User: The target is the LysM domain-containing protein from Secundilactobacillus kimchicus.

Target sequence: MKMSKQTLLKQTGTAFLNEVEVPVAAYKVADGDSLYGLWIKFRSQTTVGAIMTVNKLTTSELQPGKSLKIPLVL

Starting nanobody: EVQLVESGGGVVQPGGSLRLSCAASGSTFSTASMAWYRQAPGKQRELVALIRVDGSTYSADSVKGRFTISRVNAKDTVYLQMNSLRPEDTALYYCYMFARRGDNLGHYWGQGTLVTVSS

Backbone model:
Amino acid sequence: MKMSKQTLLKQTGTAFLNEVEVPVAAYKVADGDSLYGLWIKFRSQTTVGAIMTVNKLTTSELQPGKSLKIPLVL
Amino acid sequence: EVQLVESGGGVVQPGGSLRLSCAASGSTFSTASMAWYRQAPGKQRELVALIRVDGSTYSADSVKGRFTISRVNAKDTVYLQMNSLRPEDTALYYCYMFARRGDNLGHYWGQGTLVTVSS
């Protein structure tokens, strides 16, 4: 598996991963972003499951221009 | 099976210091993030501090400058150094582990260690 270039997000606050308070960063979804692509970018800091849970996503679909919380838990 | 065992709680006067320890077993500690949460009676459990695999940290504003989280991977142990303690720091302190489980996180709690700060 070829690793993409890692970008480190900086924490901007906290949010709840279910009932557990965790640090998060805010990320503005760009055109062409996918949930998997974002996970590849930030895999040292988070997981796909954590991103979906914090943002209450039920599908992997992302809306460009929306702010997404990235849990910085790893 | 992951087990987290906290120690170091006790009774201390305001302005005093304590160091909490949390020893992990049954895990790949070096690839996990560790945190301390606290819960005072009748209050919601709150994040106190978190230390990631790379050593970077988060601390709640209420404890910044007073509490320091650290880890020693060779001992599978995370610490919380608590200085300048205040009565409002009185709580059960819980060790917590975030473990990578593929595309998801594993979540593990310790049983808690009591810190009482009283004049």

Expert: All structures and binding effects here are computed; none is measured.

User: Numbering sequentially, binder Y58 in CDR2 rests on target Q11, T14 and P23. In CDR3, D103 makes backbone hydrogen bonds to target T47, V48 and G49, and N104 grazes T47 and G49. Do Y58N, D103G and N104Y undermine what the starting design does well?

Expert: Yes, predicted binding is far weaker, with no reliable pose. Losing the ring at 58 and loosening CDR3 with glycine could both contribute.

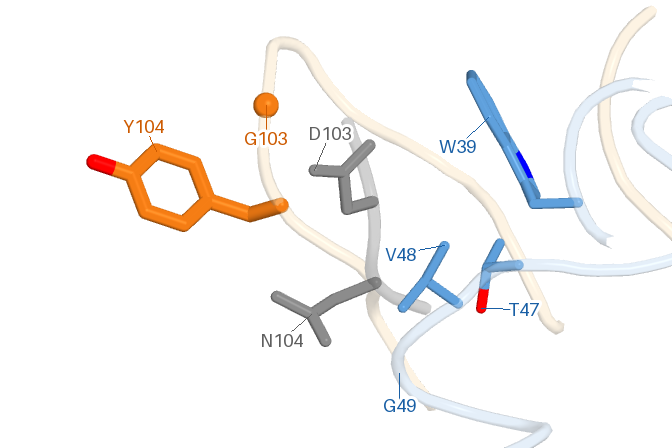
D103G and N104Y overlaid on the earlier pose near target T47, V48 and G49, with old side chains gray, new ones orange and target residues blue. Throughout, dashed lines are the polar contacts of just the one model drawn; the text counts only contacts that most of the models share.

User: In CDR3, R100 hydrogen-bonds to the backbone of target R43 and T46 and touches L74, while L105 contacts target T47, A50, V73 and L74. Determine whether binding rises after R100V and L105R.

Expert: No, it is predicted to fall sharply, and the pose is uncertain. Valine's side chain cannot hydrogen-bond, and arginine probably suits the largely nonpolar patch poorly.

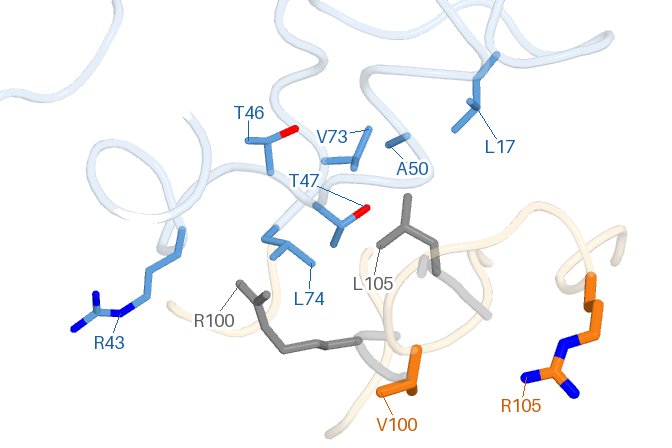
R100V and L105R near target R43, T46, V73 and L74.

User: S33 in CDR1 hydrogen-bonds to target V73's backbone, V53 in CDR2 skims target L74, and N104 is peripheral. Is the S33A, V53T, N104Q design going to bind worse?

Expert: No, better in the prediction, so it becomes the running best. A33 and T53 both pack against target L74, while Q104 stays peripheral. Closer packing may outweigh the hydrogen bonds lost from binder 33 and from D103 to target T47.

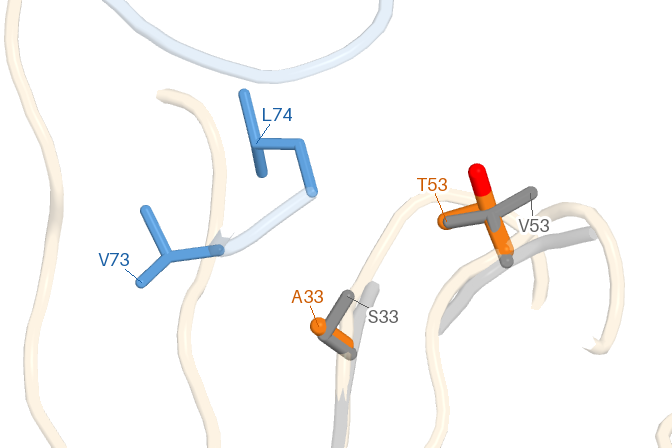
S33A and V53T beside target V73 and L74.

User: CDR2's R52 hydrogen-bonds to target Q11 and L72's backbone, and lies against L72 and L74. T53 touches target L74, and Y58 covers Q11, T14 and P23. What consequence do R52L, T53S and Y58W have?

Expert: Modelled binding becomes much weaker, and the pose changes. L52 meets target M3, Y36 and I40, W58 meets M3 and R43, and S53 has no lasting contact. The original pose may need arginine's hydrogen bonds.

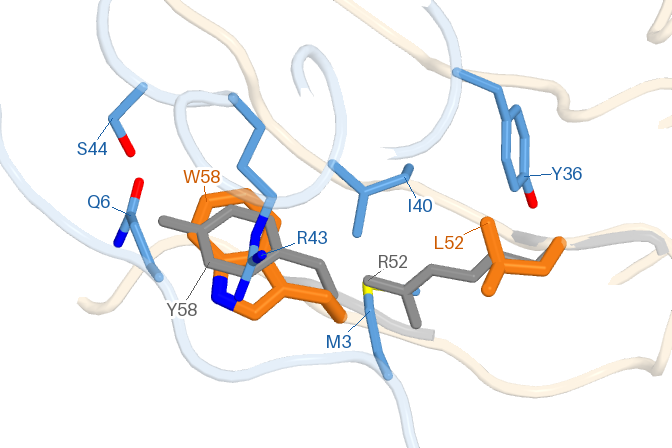
R52L and Y58W near target M3, Y36, I40 and R43, with the old binder overlaid on the new pose.

User: A33 and R100 touch target L74, R100 bonds to target R43's backbone, and the backbone of CDR2's T57 bonds to target Q11. Do A33L, T57Q and R100M undermine the running best?

Expert: Yes, severely in the prediction, leaving no dependable pose. Leucine may crowd position 33, and methionine lacks arginine's hydrogen-bond donors.

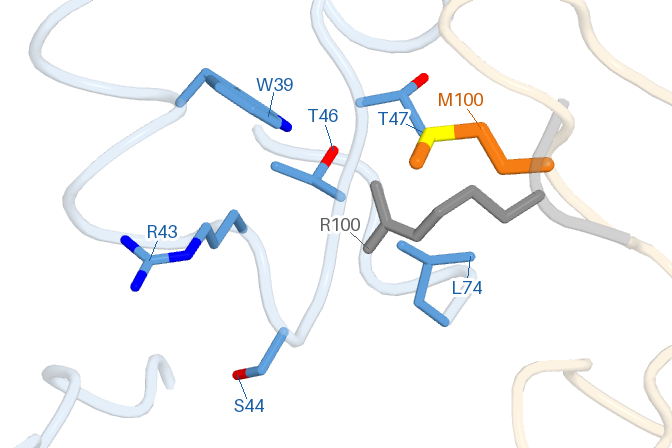
R100M near target R43, T46 and L74.

User: L50 in CDR2 sits on target P23, and F98 in CDR3 on target V22 and V73. Determine whether binding rises after L50M and F98S.

Expert: Yes, it is predicted to rise, making this the running best. M50 still touches target P23, S98 hydrogen-bonds to target V73's backbone, and framework W109 now reaches target V20. Removing the ring may let the surfaces settle together, though methionine could also help.

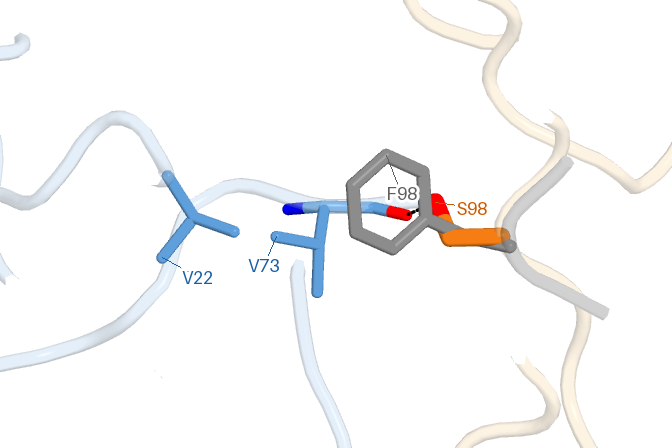
F98S beside target V22 and V73.

User: S98 holds that bond, Q104 brushes target T47 and G49, and CDR3's H107 leans on target L17. Is the S98Y, Q104G, H107E design going to bind worse?

Expert: Yes, far worse, by prediction. Y98 trades the bond for packing on target V22 and V73, while G104 and E107 hardly reach the target. Binder M50 gains target V73, but framework Y37 stops packing against target E21. A ring at 98 again seems less suitable, and glutamate may be a poor partner for leucine.

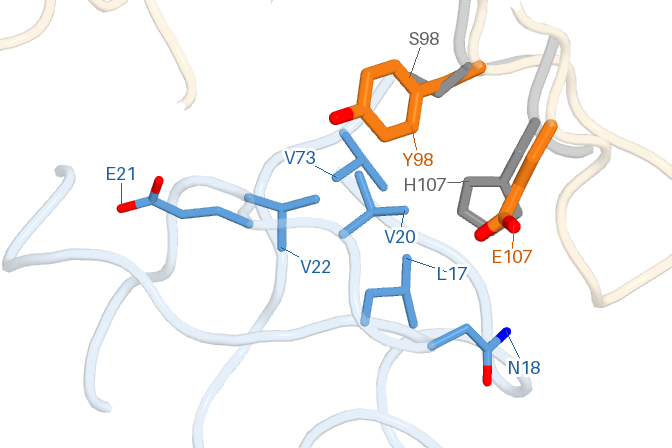
S98Y and H107E near target L17, V22 and V73.

User: In the running best, A33 and L105 both contact target V73 and L74. What consequence do A33Y and L105H have?

Expert: Expected binding becomes much weaker, without a trustworthy pose. Tyrosine may be too bulky here, and histidine too polar.

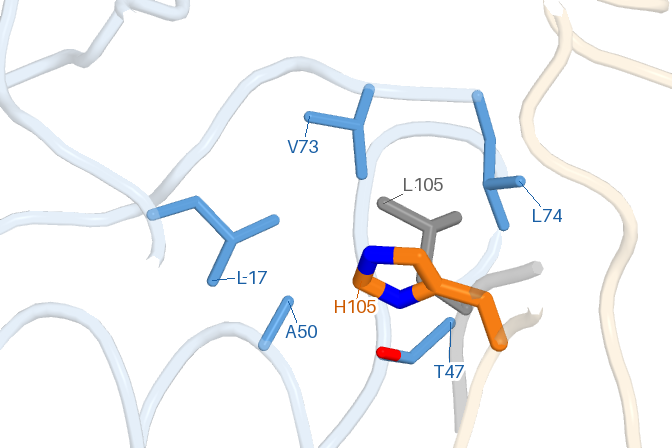
L105H near target A50, V73 and L74.

User: T53 touches target L74, CDR3's Y96 rests on target V20, and D103 shares a backbone hydrogen bond with target G49. Do T53P, Y96Q and D103T undermine the running best?

Expert: Yes, predicted binding drops steeply and no clear pose emerges. Proline and branched threonine might distort their loops, but the contacts cannot identify the cause.

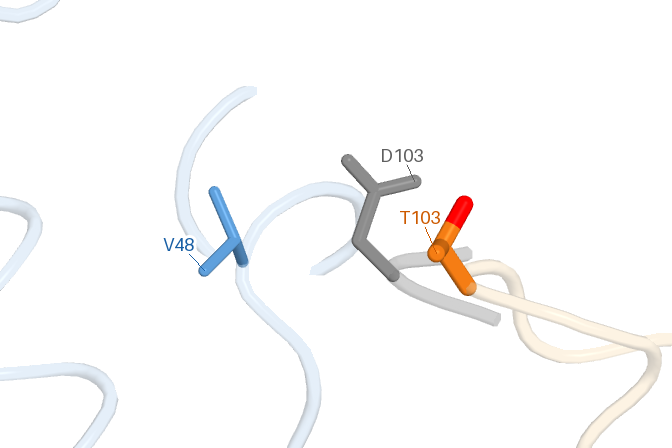
D103T overlaid on the earlier pose beside target V48.

User: A33 sits against target V73 and L74, and Q104 just reaches target T47 and G49. Determine whether binding rises after A33L and Q104H.

Expert: No, it falls a long way in the model, with the pose unresolved. Since Q104 makes so little contact, crowding at 33 is the likelier explanation.

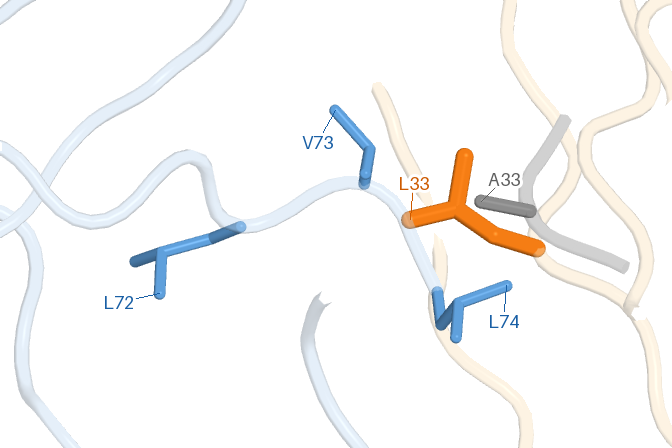
A33L beside target L72, V73 and L74.

User: A33 and L105 share target V73 and L74, and CDR2's D54 grazes target L8. Is the A33S, D54S, L105P design going to bind worse?

Expert: Yes, predicted binding is worse. S33 bonds to target V73's backbone and touches L74, S54 makes no stable contact, and Q104 gains target G49. P105 touches target A50 instead of V73 and L74, plausibly the costly loss.

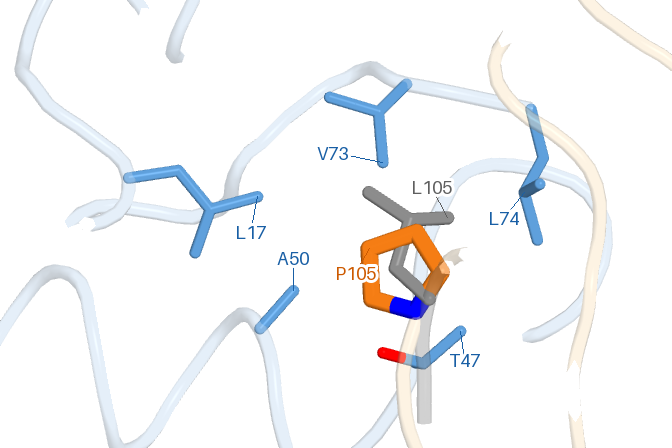
L105P near target A50, V73 and L74.

User: T57 bonds to target Q11, and Y58 covers Q11, T14 and P23. R100 bonds to target R43's backbone and touches T47 and L74. What consequence do T57A, Y58W and R100K have?

Expert: Computed binding becomes far weaker. A57 loses steady contact, W58 loses target P23, and K100 keeps its packing but not its hydrogen bond. Binder R52 also loses its bond to target L72. Similar chemistry apparently does not ensure the same fit.

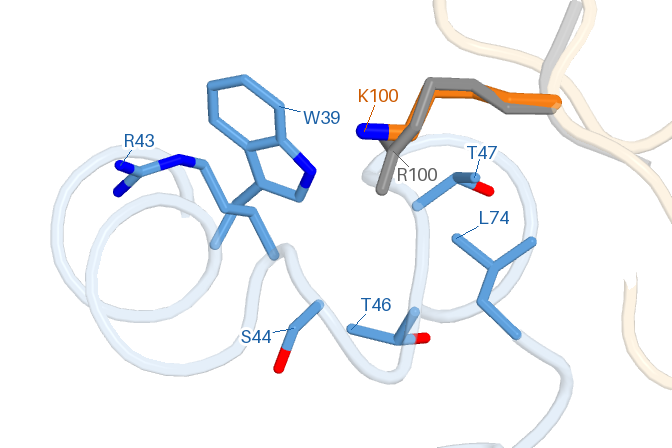
R100K near target R43, T47 and L74.

User: CDR1's T31 skims target L74, R52 bonds to target Q11 and L72, and R100 to target R43. Do T31Y, R52N and R100K undermine the running best?

Expert: Yes, heavily, in a prediction with no convincing pose. Asparagine is probably too short to bridge target Q11 and L72, and lysine may again miss R43.

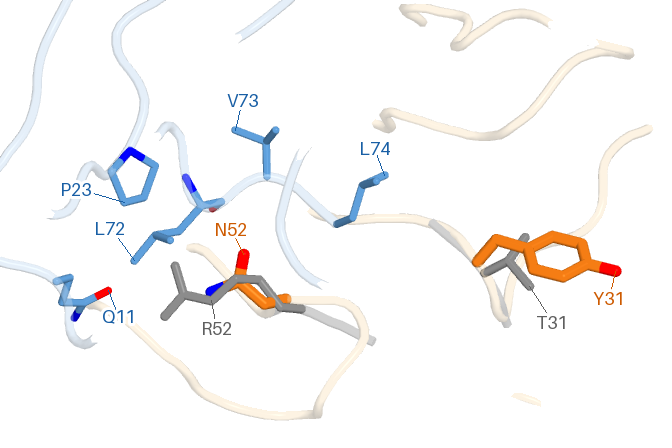
R52N and T31Y overlaid on the earlier pose near target Q11, L72 and L74.

User: T53 contacts target L74, and Y96 contacts target V20. Determine whether binding rises after T53V and Y96M.

Expert: No, predicted binding stays about flat, so the running best stands. V53 still touches target L74, suggesting the hydroxyl is dispensable. M96 loses target V20, but binder H107 picks it up, perhaps compensating.

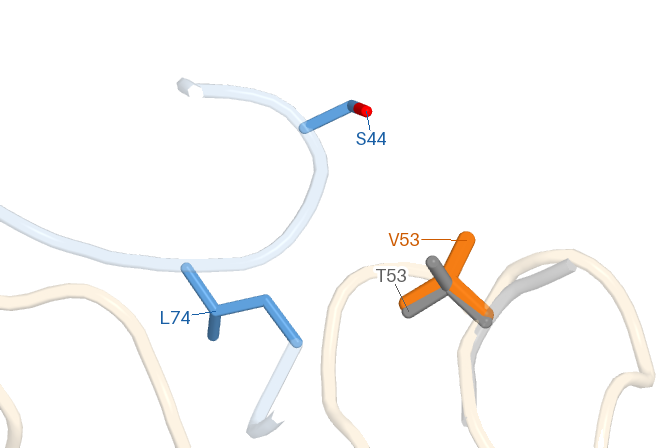
T53V near target S44 and L74.

User: R52 bridges target Q11 and L72, and Y58 lies over target Q11, T14 and P23. Is the R52K, Y58K design going to bind worse?

Expert: Yes, much worse as modelled, and the pose is doubtful. Lysine keeps the charge at 52, but likely replaces neither arginine's forked hydrogen-bonding tip nor tyrosine's flat face.

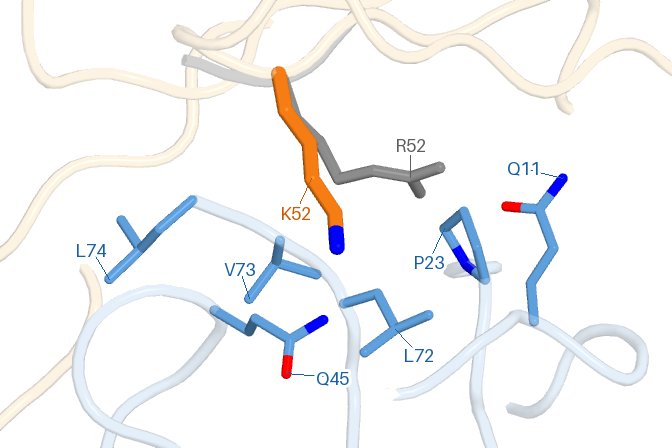
R52K overlaid on the earlier pose near target Q11, L72 and L74.

User: R52 makes that same bridge, and Q104 lightly touches target T47 and G49. What consequence do R52L and Q104G have?

Expert: Predicted binding becomes far weaker, with no settled pose. Leucine cannot form arginine's hydrogen bonds, though glycine may also loosen CDR3.

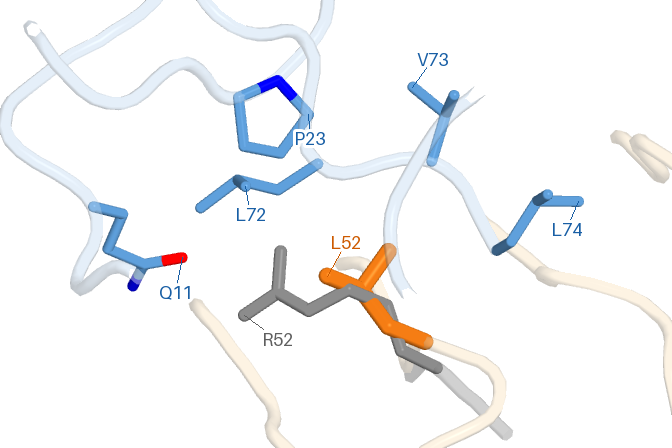
R52L overlaid on the earlier pose near target Q11, L72 and L74.

User: Which design is best overall?

Expert: The one carrying S33A, L50M, V53T, F98S and N104Q. It has a confident modelled interface and is predicted to bind far better than the start.

Final sequence: EVQLVESGGGVVQPGGSLRLSCAASGSTFSTAAMAWYRQAPGKQRELVAMIRTDGSTYSADSVKGRFTISRVNAKDTVYLQMNSLRPEDTALYYCYMSARRGDQLGHYWGQGTLVTVSS

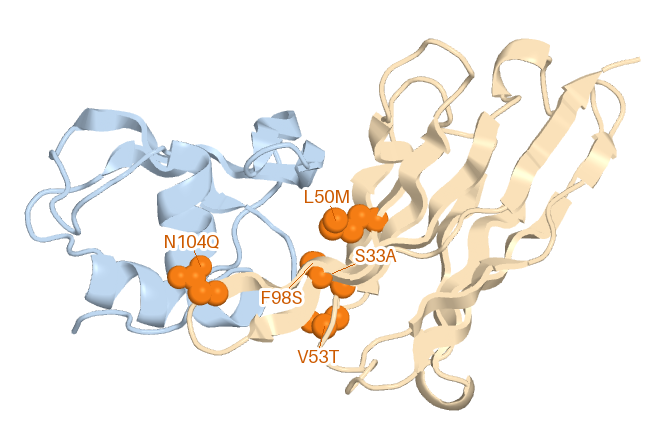
The final complex, with the target pale blue, the binder pale orange and changed side chains as orange spheres.

User: What does this target want from a binder?

Expert: Mutations always came in groups, so individual roles are inferred. Around target V73 and L74, the predictions favor small residues at binder 33 and 98, leucine at 105, and threonine or valine at 53. They favor arginine at 52, bridging target Q11 and L72, and at 100, reaching target R43's backbone. Binder Y58 and M50 cover target P23, while T57 and D103 supply backbone hydrogen bonds. Framework Y37 and L47, never varied, hold target V20 through P23, and position 96 tolerates methionine.

The predictions argue against bulk at binder 33, rings at 98, polar residues or proline at 105, replacing Y58, and exchanging either arginine, even for lysine.